A nanobody against an Actinomycetes WD40 repeat protein

The starting design was a nanobody (VHH) that sat with its CDR2 and CDR3 loops against strands and an adjoining helix of the target, a WD40 repeat domain-containing protein from Actinomycetes.

Target sequence: MNGRTMVVAVGADNALHRWDLTTQEPIGAPMTGHTDRIQTLGTATVAGRAIAVTGSDDATTRVWDLASGHQIGDPITGHHLQMVTETAGTPVAVTASEDGIRVWDLTLATR

Starting design: DVQLVESGGGLVHPGGSLRLSCAASGRTISDYAVGWFRQAPGKDREFVAAIGPRSDFPYYADSVQGRFTISRDNDKNSVYLQMNSLKPEDTAVYYCAANGRFYLSTSESDFDYWGRGTQVTVSS

Predicted complex (target, then binder):
């Protein structure tokens, strides 16, 4: 991450993959948990910590620590990830369901 | 548990302004996402505006965007809804609601704590 170019990509294995672009080597193991195709990927930096947020056809949204490769917290079920963005300096994830939207403050969700 | 009490409702002419207050007790309101919902006679309760926990990120229904402003005053343990350019269709009972989760929501089923409501009537 620092002085190092990382590429994060969705694989056909329903996992998130990290690659060091300079060395062209994988960084750690695939980040597994999704049981169906990942449709949406967003990234953000929260207090200097690089994270990814993934939305999948398995009807979950998951949050990942890109340095460790671990999922942060439990999957968000019953919602579809729409986007990851920043508003008023706060990184947020926006998800949707039949009943409306939820806007997830990623500074709280990654604690 | 948090208890919520709305105030500031009343009768106002079209184009006028009102400021609703939601005073919280029992718990610190800054730990909650807080929403305003409204219900006109004979209609379902609908989302108006919300503000996220600890951050001052607001979100508004399309029908009120640009006219209403939600804000938080942690010193007074309160959330406010400033309503400008009021229209007859804004007439409703307005409810303050809170959830203890780390997300803002537009769905009333996501809110665990509700006030009793305050009447806003916009009439000539």
């Amino acid at each position: 991450m620092n002085g190092r170019t990382m590429v994060v990509a969705v694989g056909a294995d329903n996992a998130l993959h990290r690659w060091d672009l300079t060395t062209q080597e994988p960084i750690g193991a695939p980040m597994t948990g999704h049981t169906d195709r990942i449709q949406t990927l967003g990234t953000a930096t929260v207090a200097g910590r690089a994270i990814a947020v993934t939305g999948s056809d398995d009807a979950t949204t998951r949050v990942w620590d890109l340095a460790s490769g671990h999922q942060i917290g439990d999957p968000i079920t019953g919602h579809h990830l729409q986007m990851v963005t920043e508003t008023a300096g706060t990184p947020v994830a926006v998800t949707a369901s039949e009943d409306g939207i939820r806007v997830w403050d990623l500074t709280l969700a990654t604690r | 548990d948090v208890q919520l009490v709305e105030s500031g409702g009343g009768l106002v002419h079209p184009g006028g302004s009102l400021r609703l207050s939601c005073a919280a007790s029992g718990r610190t309101i800054s730990d909650y996402a807080v929403g305003w919902f409204r219900q006109a006679p004979g209609k379902d309760r609908e989302f108006v505006a919300a503000i996220g926990p600890r951050s001052d990120f607001p979100y508004y229904a399309d029908s009120v965007q640009g006219r209403f402003t939600i804000s938080r005053d942690n010193d007074k343990n309160s959330v406010y809804l400033q309503m400008n350019s009021l229209k007859p269709e804004d007439t409703a009972v307005y409810y303050c609601a809170a959830n203890g989760r780390f997300y803002l929501s537009t769905s009333e089923s996501d809110f665990d704590y509700w006030g009793r409501g305050t009447q806003v009537t916009v009439s000539s």

All structures were predicted, and every outcome came from comparing computed interfaces rather than from measurement. Residues are numbered sequentially along each chain, not by an antibody scheme.

CDR3 ran alongside a target strand, with Leu104 and Thr106 making backbone hydrogen bonds to target Val103 and Ile101, respectively. Binder Phe102 and Tyr103 lay against target Trp104, and binder Asp110 formed a salt bridge with target Arg102. In CDR2, Pro53 and Arg54 rested on the target's helical Leu108, Ser55 hydrogen-bonded to target Asp105, and Phe57 and Tyr59 leaned on the strands.

1. With Y103S, L104Y, S105D and T106L together, the nanobody was predicted to bind far more weakly. These substitutions rewrote the stretch that paired with target Ile101 and Val103, and removed the ring lying on target Arg102 and Trp104. The variant could not be placed reliably, and no single change could be blamed.

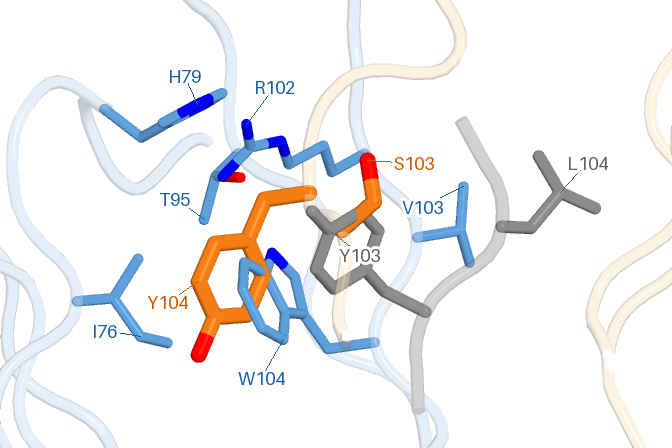
L104Y and Y103S overlaid on the earlier pose near target Arg102, Val103 and Trp104, with old side chains gray, new ones orange and target residues blue. Each close-up shows one of several predicted models, with close polar atoms joined by dashes; the text counts only contacts that most of the models share.

2. The pair S107Q and D110S was expected to give a much weaker binder than the starting design. Binder Ser107 had touched target Asp99, while binder Asp110 had paired with target Arg102. Serine cannot supply that charge, a plausible cause, although the substitutions were not separated and no dependable pose emerged.

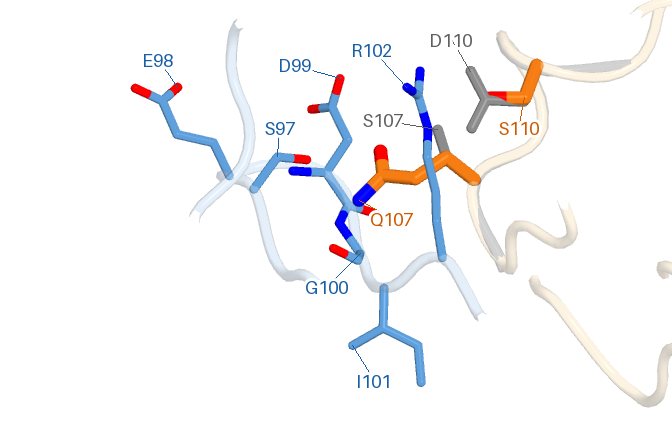
S107Q and D110S superimposed on the earlier pose, beside target Asp99 and Arg102.

3. T106M alone made the modelled interface deteriorate sharply. Besides pairing backbones with target Ile101, the threonine had packed against it and made a further hydrogen bond to its backbone. Methionine is longer and has no hydroxyl, so it probably could not reproduce this close fit; its own position remained uncertain.

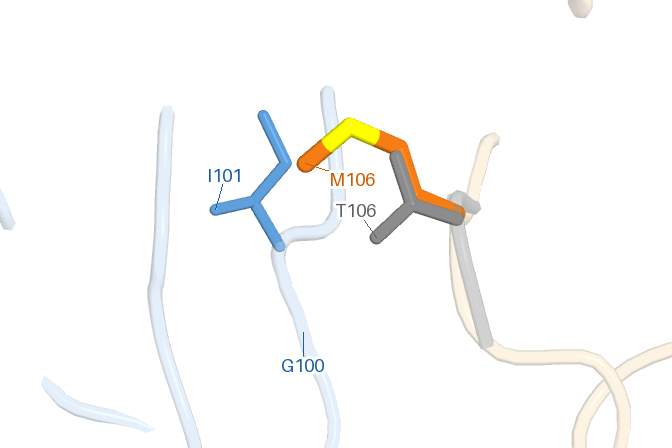
T106M laid onto the earlier pose, with target Gly100 and Ile101.

4. The F57I variant was predicted to bind more tightly and became the best design so far. In CDR2, phenylalanine had contacted target Thr87 and Val103, whereas isoleucine lay against target Thr87 and Thr90. A smaller, branched side chain may fit better against these threonines. F57I was carried forward.

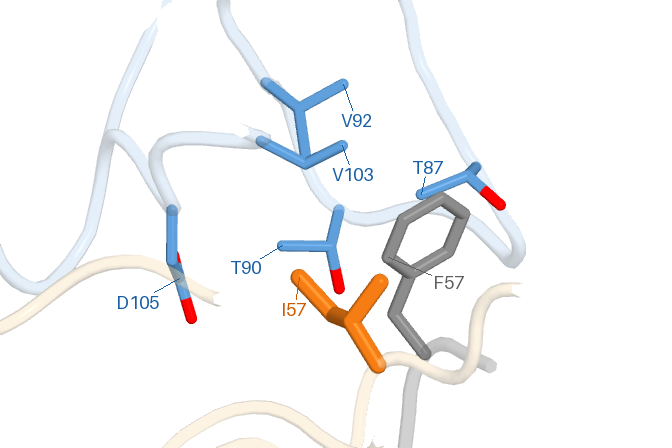
F57I among target Thr87, Thr90 and Val103.

5. Adding L104Q gave a design expected to be a far weaker binder, with no trustworthy placement. The leucine had both packed against target Val103 and paired with its backbone. Glutamine offers the same backbone groups, so the likely problem was a polar amide replacing a hydrophobic contact that supported the pairing.

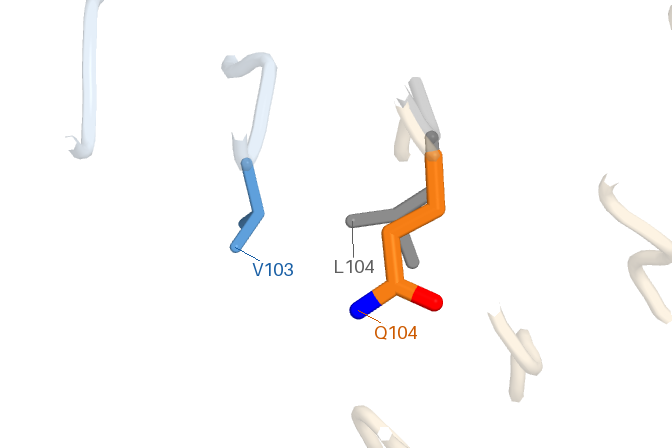
L104Q with target Val103.

6. P58T and E108R left predicted binding about level with the best design so far. Neither binder position made a consistent target contact before or after. The hydrogen bond from binder Ser55 to target Asp105 disappeared without evident cost, and the variant was not kept.

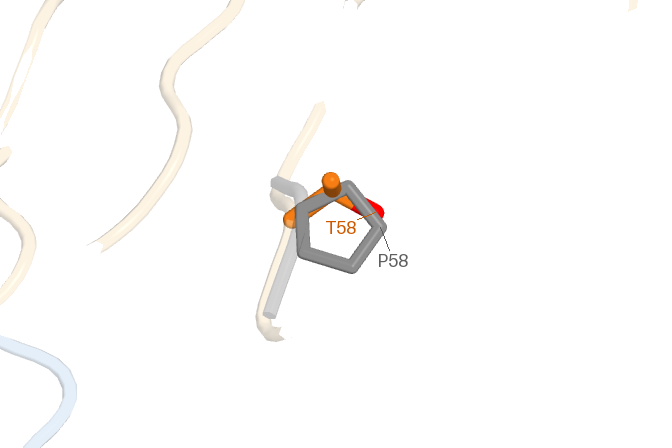
P58T, with no target residue near enough to draw.

7. After F102Y, the modelled interface was essentially no better or worse. Phenylalanine had lain against target Trp104, Leu108 and Ala109; tyrosine kept only the Leu108 packing but gained a backbone hydrogen bond with target Asp105. Gain and loss may have cancelled, and the F57I design remained the best so far.

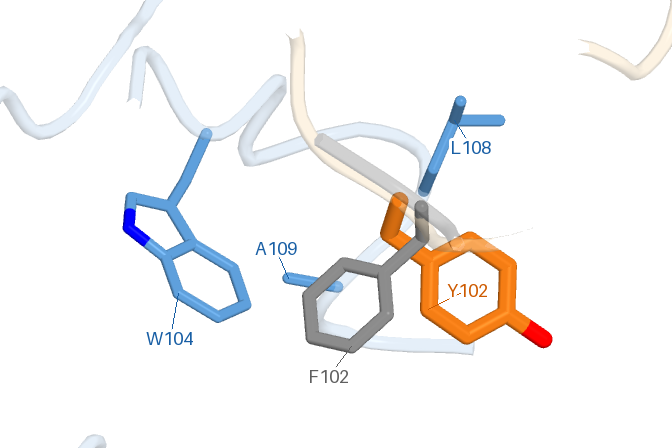
F102Y beside target Trp104, Leu108 and Ala109.

8. Combining R54G, N99L, F102Y and E108R improved the modelled interface, and all four were carried forward. Binder Arg54 had rested on target Leu108 but close to target Arg111, so glycine may have relieved charge repulsion at the price of most of that packing. Binder Tyr102 now bonded to the backbone of target Asp105 while retaining contact with target Trp104, Leu108 and Ala109. Binder positions 99 and 108 had no lasting contacts. F102Y had been neutral alone, and the gain could not be assigned to any one substitution.

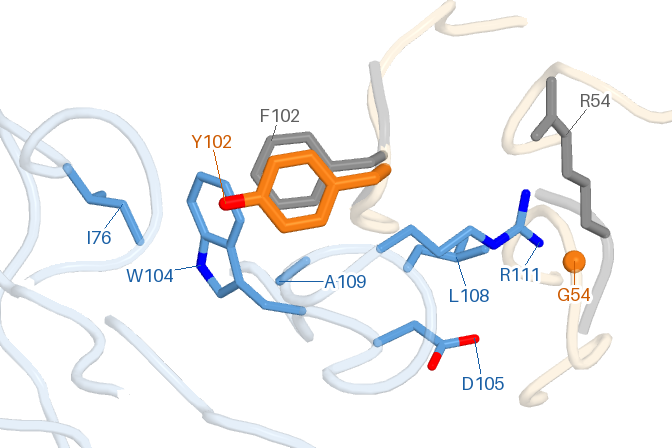
F102Y and R54G near target Trp104, Asp105, Leu108 and Arg111.

9. Y103F with T106S was predicted to bind much more weakly than the best design so far. The first removed the hydroxyl from the ring on target Arg102 and Trp104, and the second removed a methyl group beside target Ile101. Either small group might matter, but the variant had no reliable pose to suggest which.

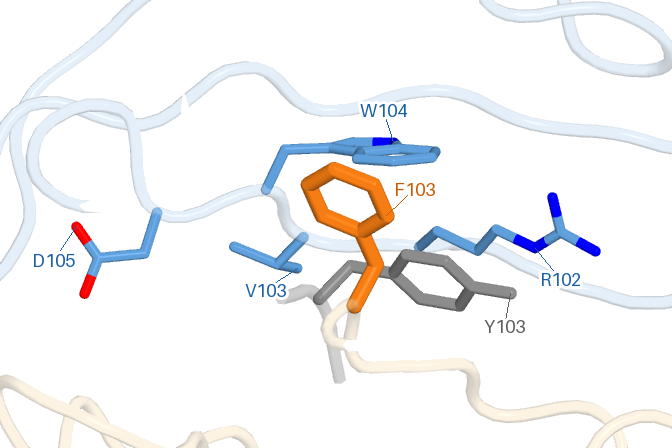
Y103F overlaid on the earlier pose, near target Arg102 and Trp104.

10. S107Y was expected to make a weaker binder. Where serine had simply touched target Asp99, tyrosine also reached target His79 and Gly100, hydrogen-bonding to target Ser97 and the Gly100 backbone. These added contacts did not explain the decline, and serine was retained.

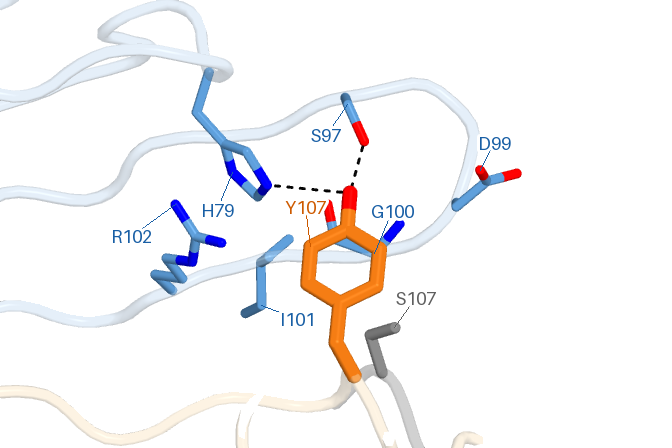
S107Y among target His79, Ser97, Asp99 and Gly100.

11. The modelled interface deteriorated severely with Y59V, Y103F, S107P and D110E. The original residues had engaged target Ile101, Trp104, Asp99 and Arg102, and the variant found no convincing position. Glutamate preserved the negative charge, so lost packing, altered reach or proline's constraint on the loop were likelier causes than charge.

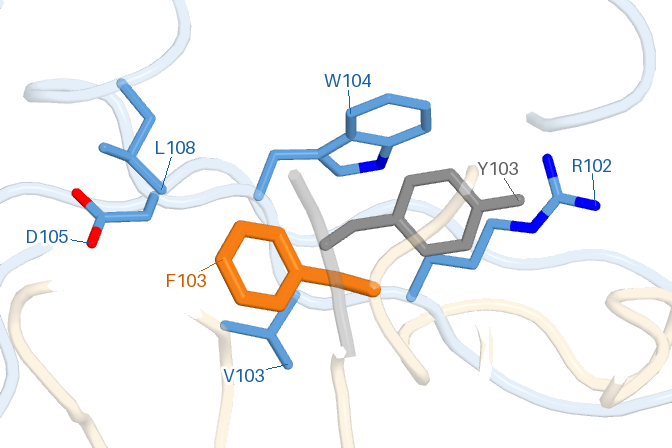
Y103F superimposed on the earlier pose, with target Arg102, Trp104 and Leu108.

12. With R101G and F111Y, the design was predicted to bind more tightly, and both were carried forward. Neither CDR3 position held a steady target contact before or after, and binder Tyr102 actually lost its packing on target Trp104. The contacts therefore offered no explanation, although an indirect effect on loop shape was possible.

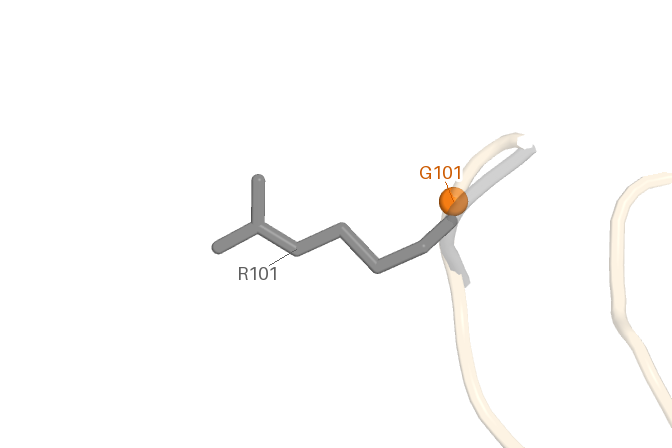
R101G, with no target residue close enough to show.

13. P53F, Y102H, Y103D and T106S produced what was expected to be a far weaker binder. Binder Pro53 and Tyr102 had both rested on target Leu108, while binder Tyr103 and Thr106 had lain along the strand. Helix and strand contacts were thus altered together, and without a credible pose their contributions stayed unresolved.

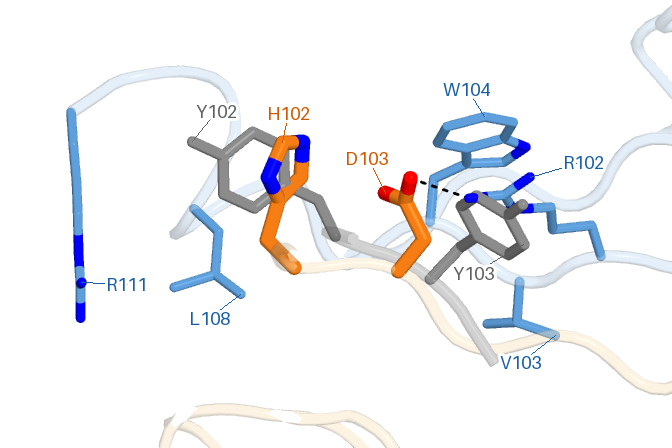
Y102H and Y103D with target Arg102, Trp104 and Leu108.

14. On its own, P58T made no appreciable difference to predicted binding and was not kept. Neither proline nor threonine consistently touched the target. Binder Ser55 lost its hydrogen bond to target Thr107, suggesting, as in variant 6, that an individual bond from this serine was dispensable.

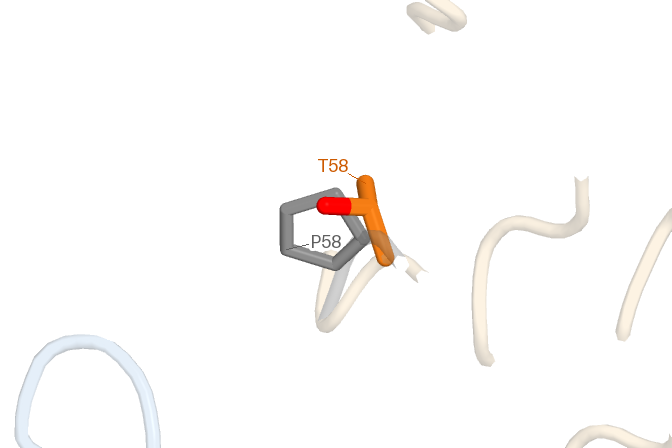
P58T, with no target residue within drawing range.

15. The variant carrying P53D, I57L, S105W and S109A was predicted to bind far more weakly and could not be positioned with confidence. Binder Pro53 had contacted target Leu108, and binder Ile57 had contacted target Thr87, Thr90 and Asp105; both serines had only grazed the surface. A charge beside leucine or a bulky tryptophan by the paired strand might have hurt, but neither was tested alone.

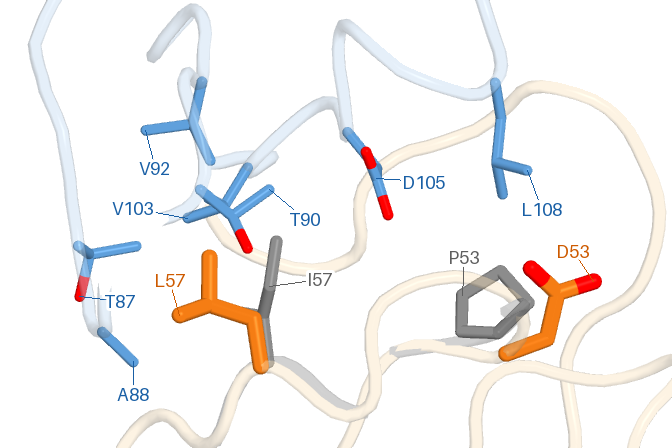
I57L and P53D laid onto the earlier pose, near target Thr87, Thr90 and Leu108.

16. Under P53S, S55G, L104A and D110A, the modelled interface deteriorated greatly, leaving no dependable pose. The replaced side chains had supplied packing on target Leu108 and Val103, hydrogen bonds to target Asp105 and Thr107, and the salt bridge to target Arg102. Trimming them all presumably removed too much support.

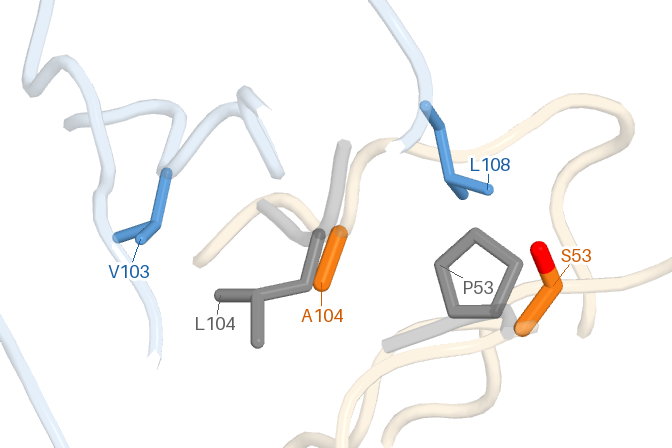
L104A and P53S with target Val103 and Leu108.

17. Y102R plus Y103E was expected to be a much weaker binder than the best design so far. The new arginine only brushed target Asp105 and Leu108, losing the tyrosine's backbone bond and packing. The glutamate stayed against target Arg102 and Trp104 and gained a salt bridge with the former, which apparently could not compensate for replacing both rings.

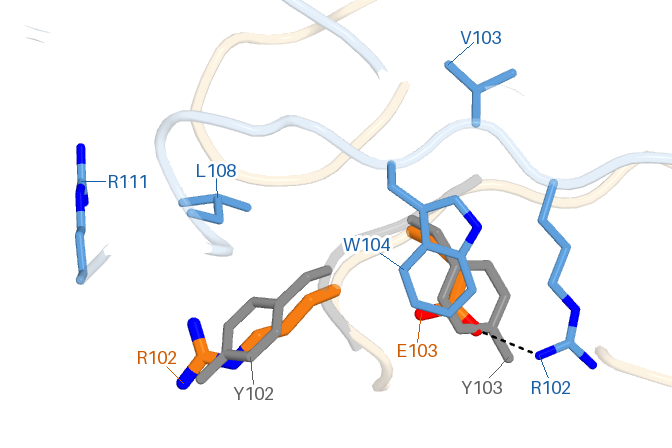
Y102R and Y103E near target Arg102, Trp104 and Leu108.

The best design overall was variant 12, which carried R54G, F57I, N99L, R101G, F102Y, E108R and F111Y. It was predicted to bind far more tightly than the starting design, although confidence in its modelled interface was only moderate.

Final design: DVQLVESGGGLVHPGGSLRLSCAASGRTISDYAVGWFRQAPGKDREFVAAIGPGSDIPYYADSVQGRFTISRDNDKNSVYLQMNSLKPEDTAVYYCAALGGYYLSTSRSDYDYWGRGTQVTVSS

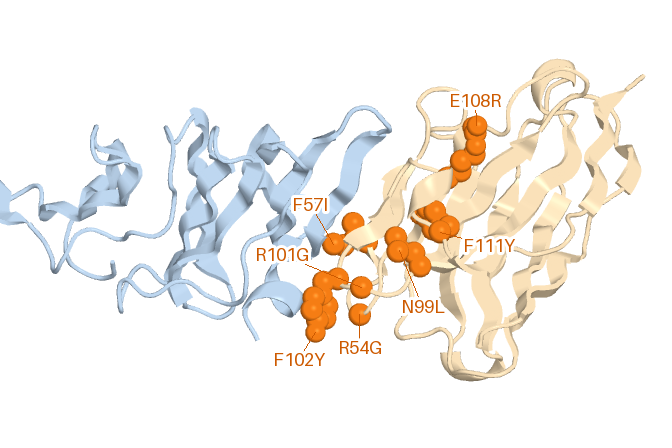
The whole final complex, with the target pale blue, the binder pale orange and side chains that differ from the start as orange spheres.

For this target, the predictions favored a CDR3 that pairs with the strand from target Ile101 to Asp105 and supports that pairing with closely fitting side chains. The clearest cases in the binder were hydrophobic Leu104 and small, branched, hydroxyl-bearing Thr106. Evidence from combined substitutions also favored keeping aromatic residues at binder positions 102 and 103, and Asp110 opposite target Arg102. In CDR2, they preferred isoleucine to phenylalanine at position 57 and, less certainly, Pro53 on target Leu108 with no positive charge at binder position 54. The binder changes to avoid were a polar amide at 104, a long side chain at 106, a bulky ring at 107 and charged replacements for the aromatic pair, even where these added contacts.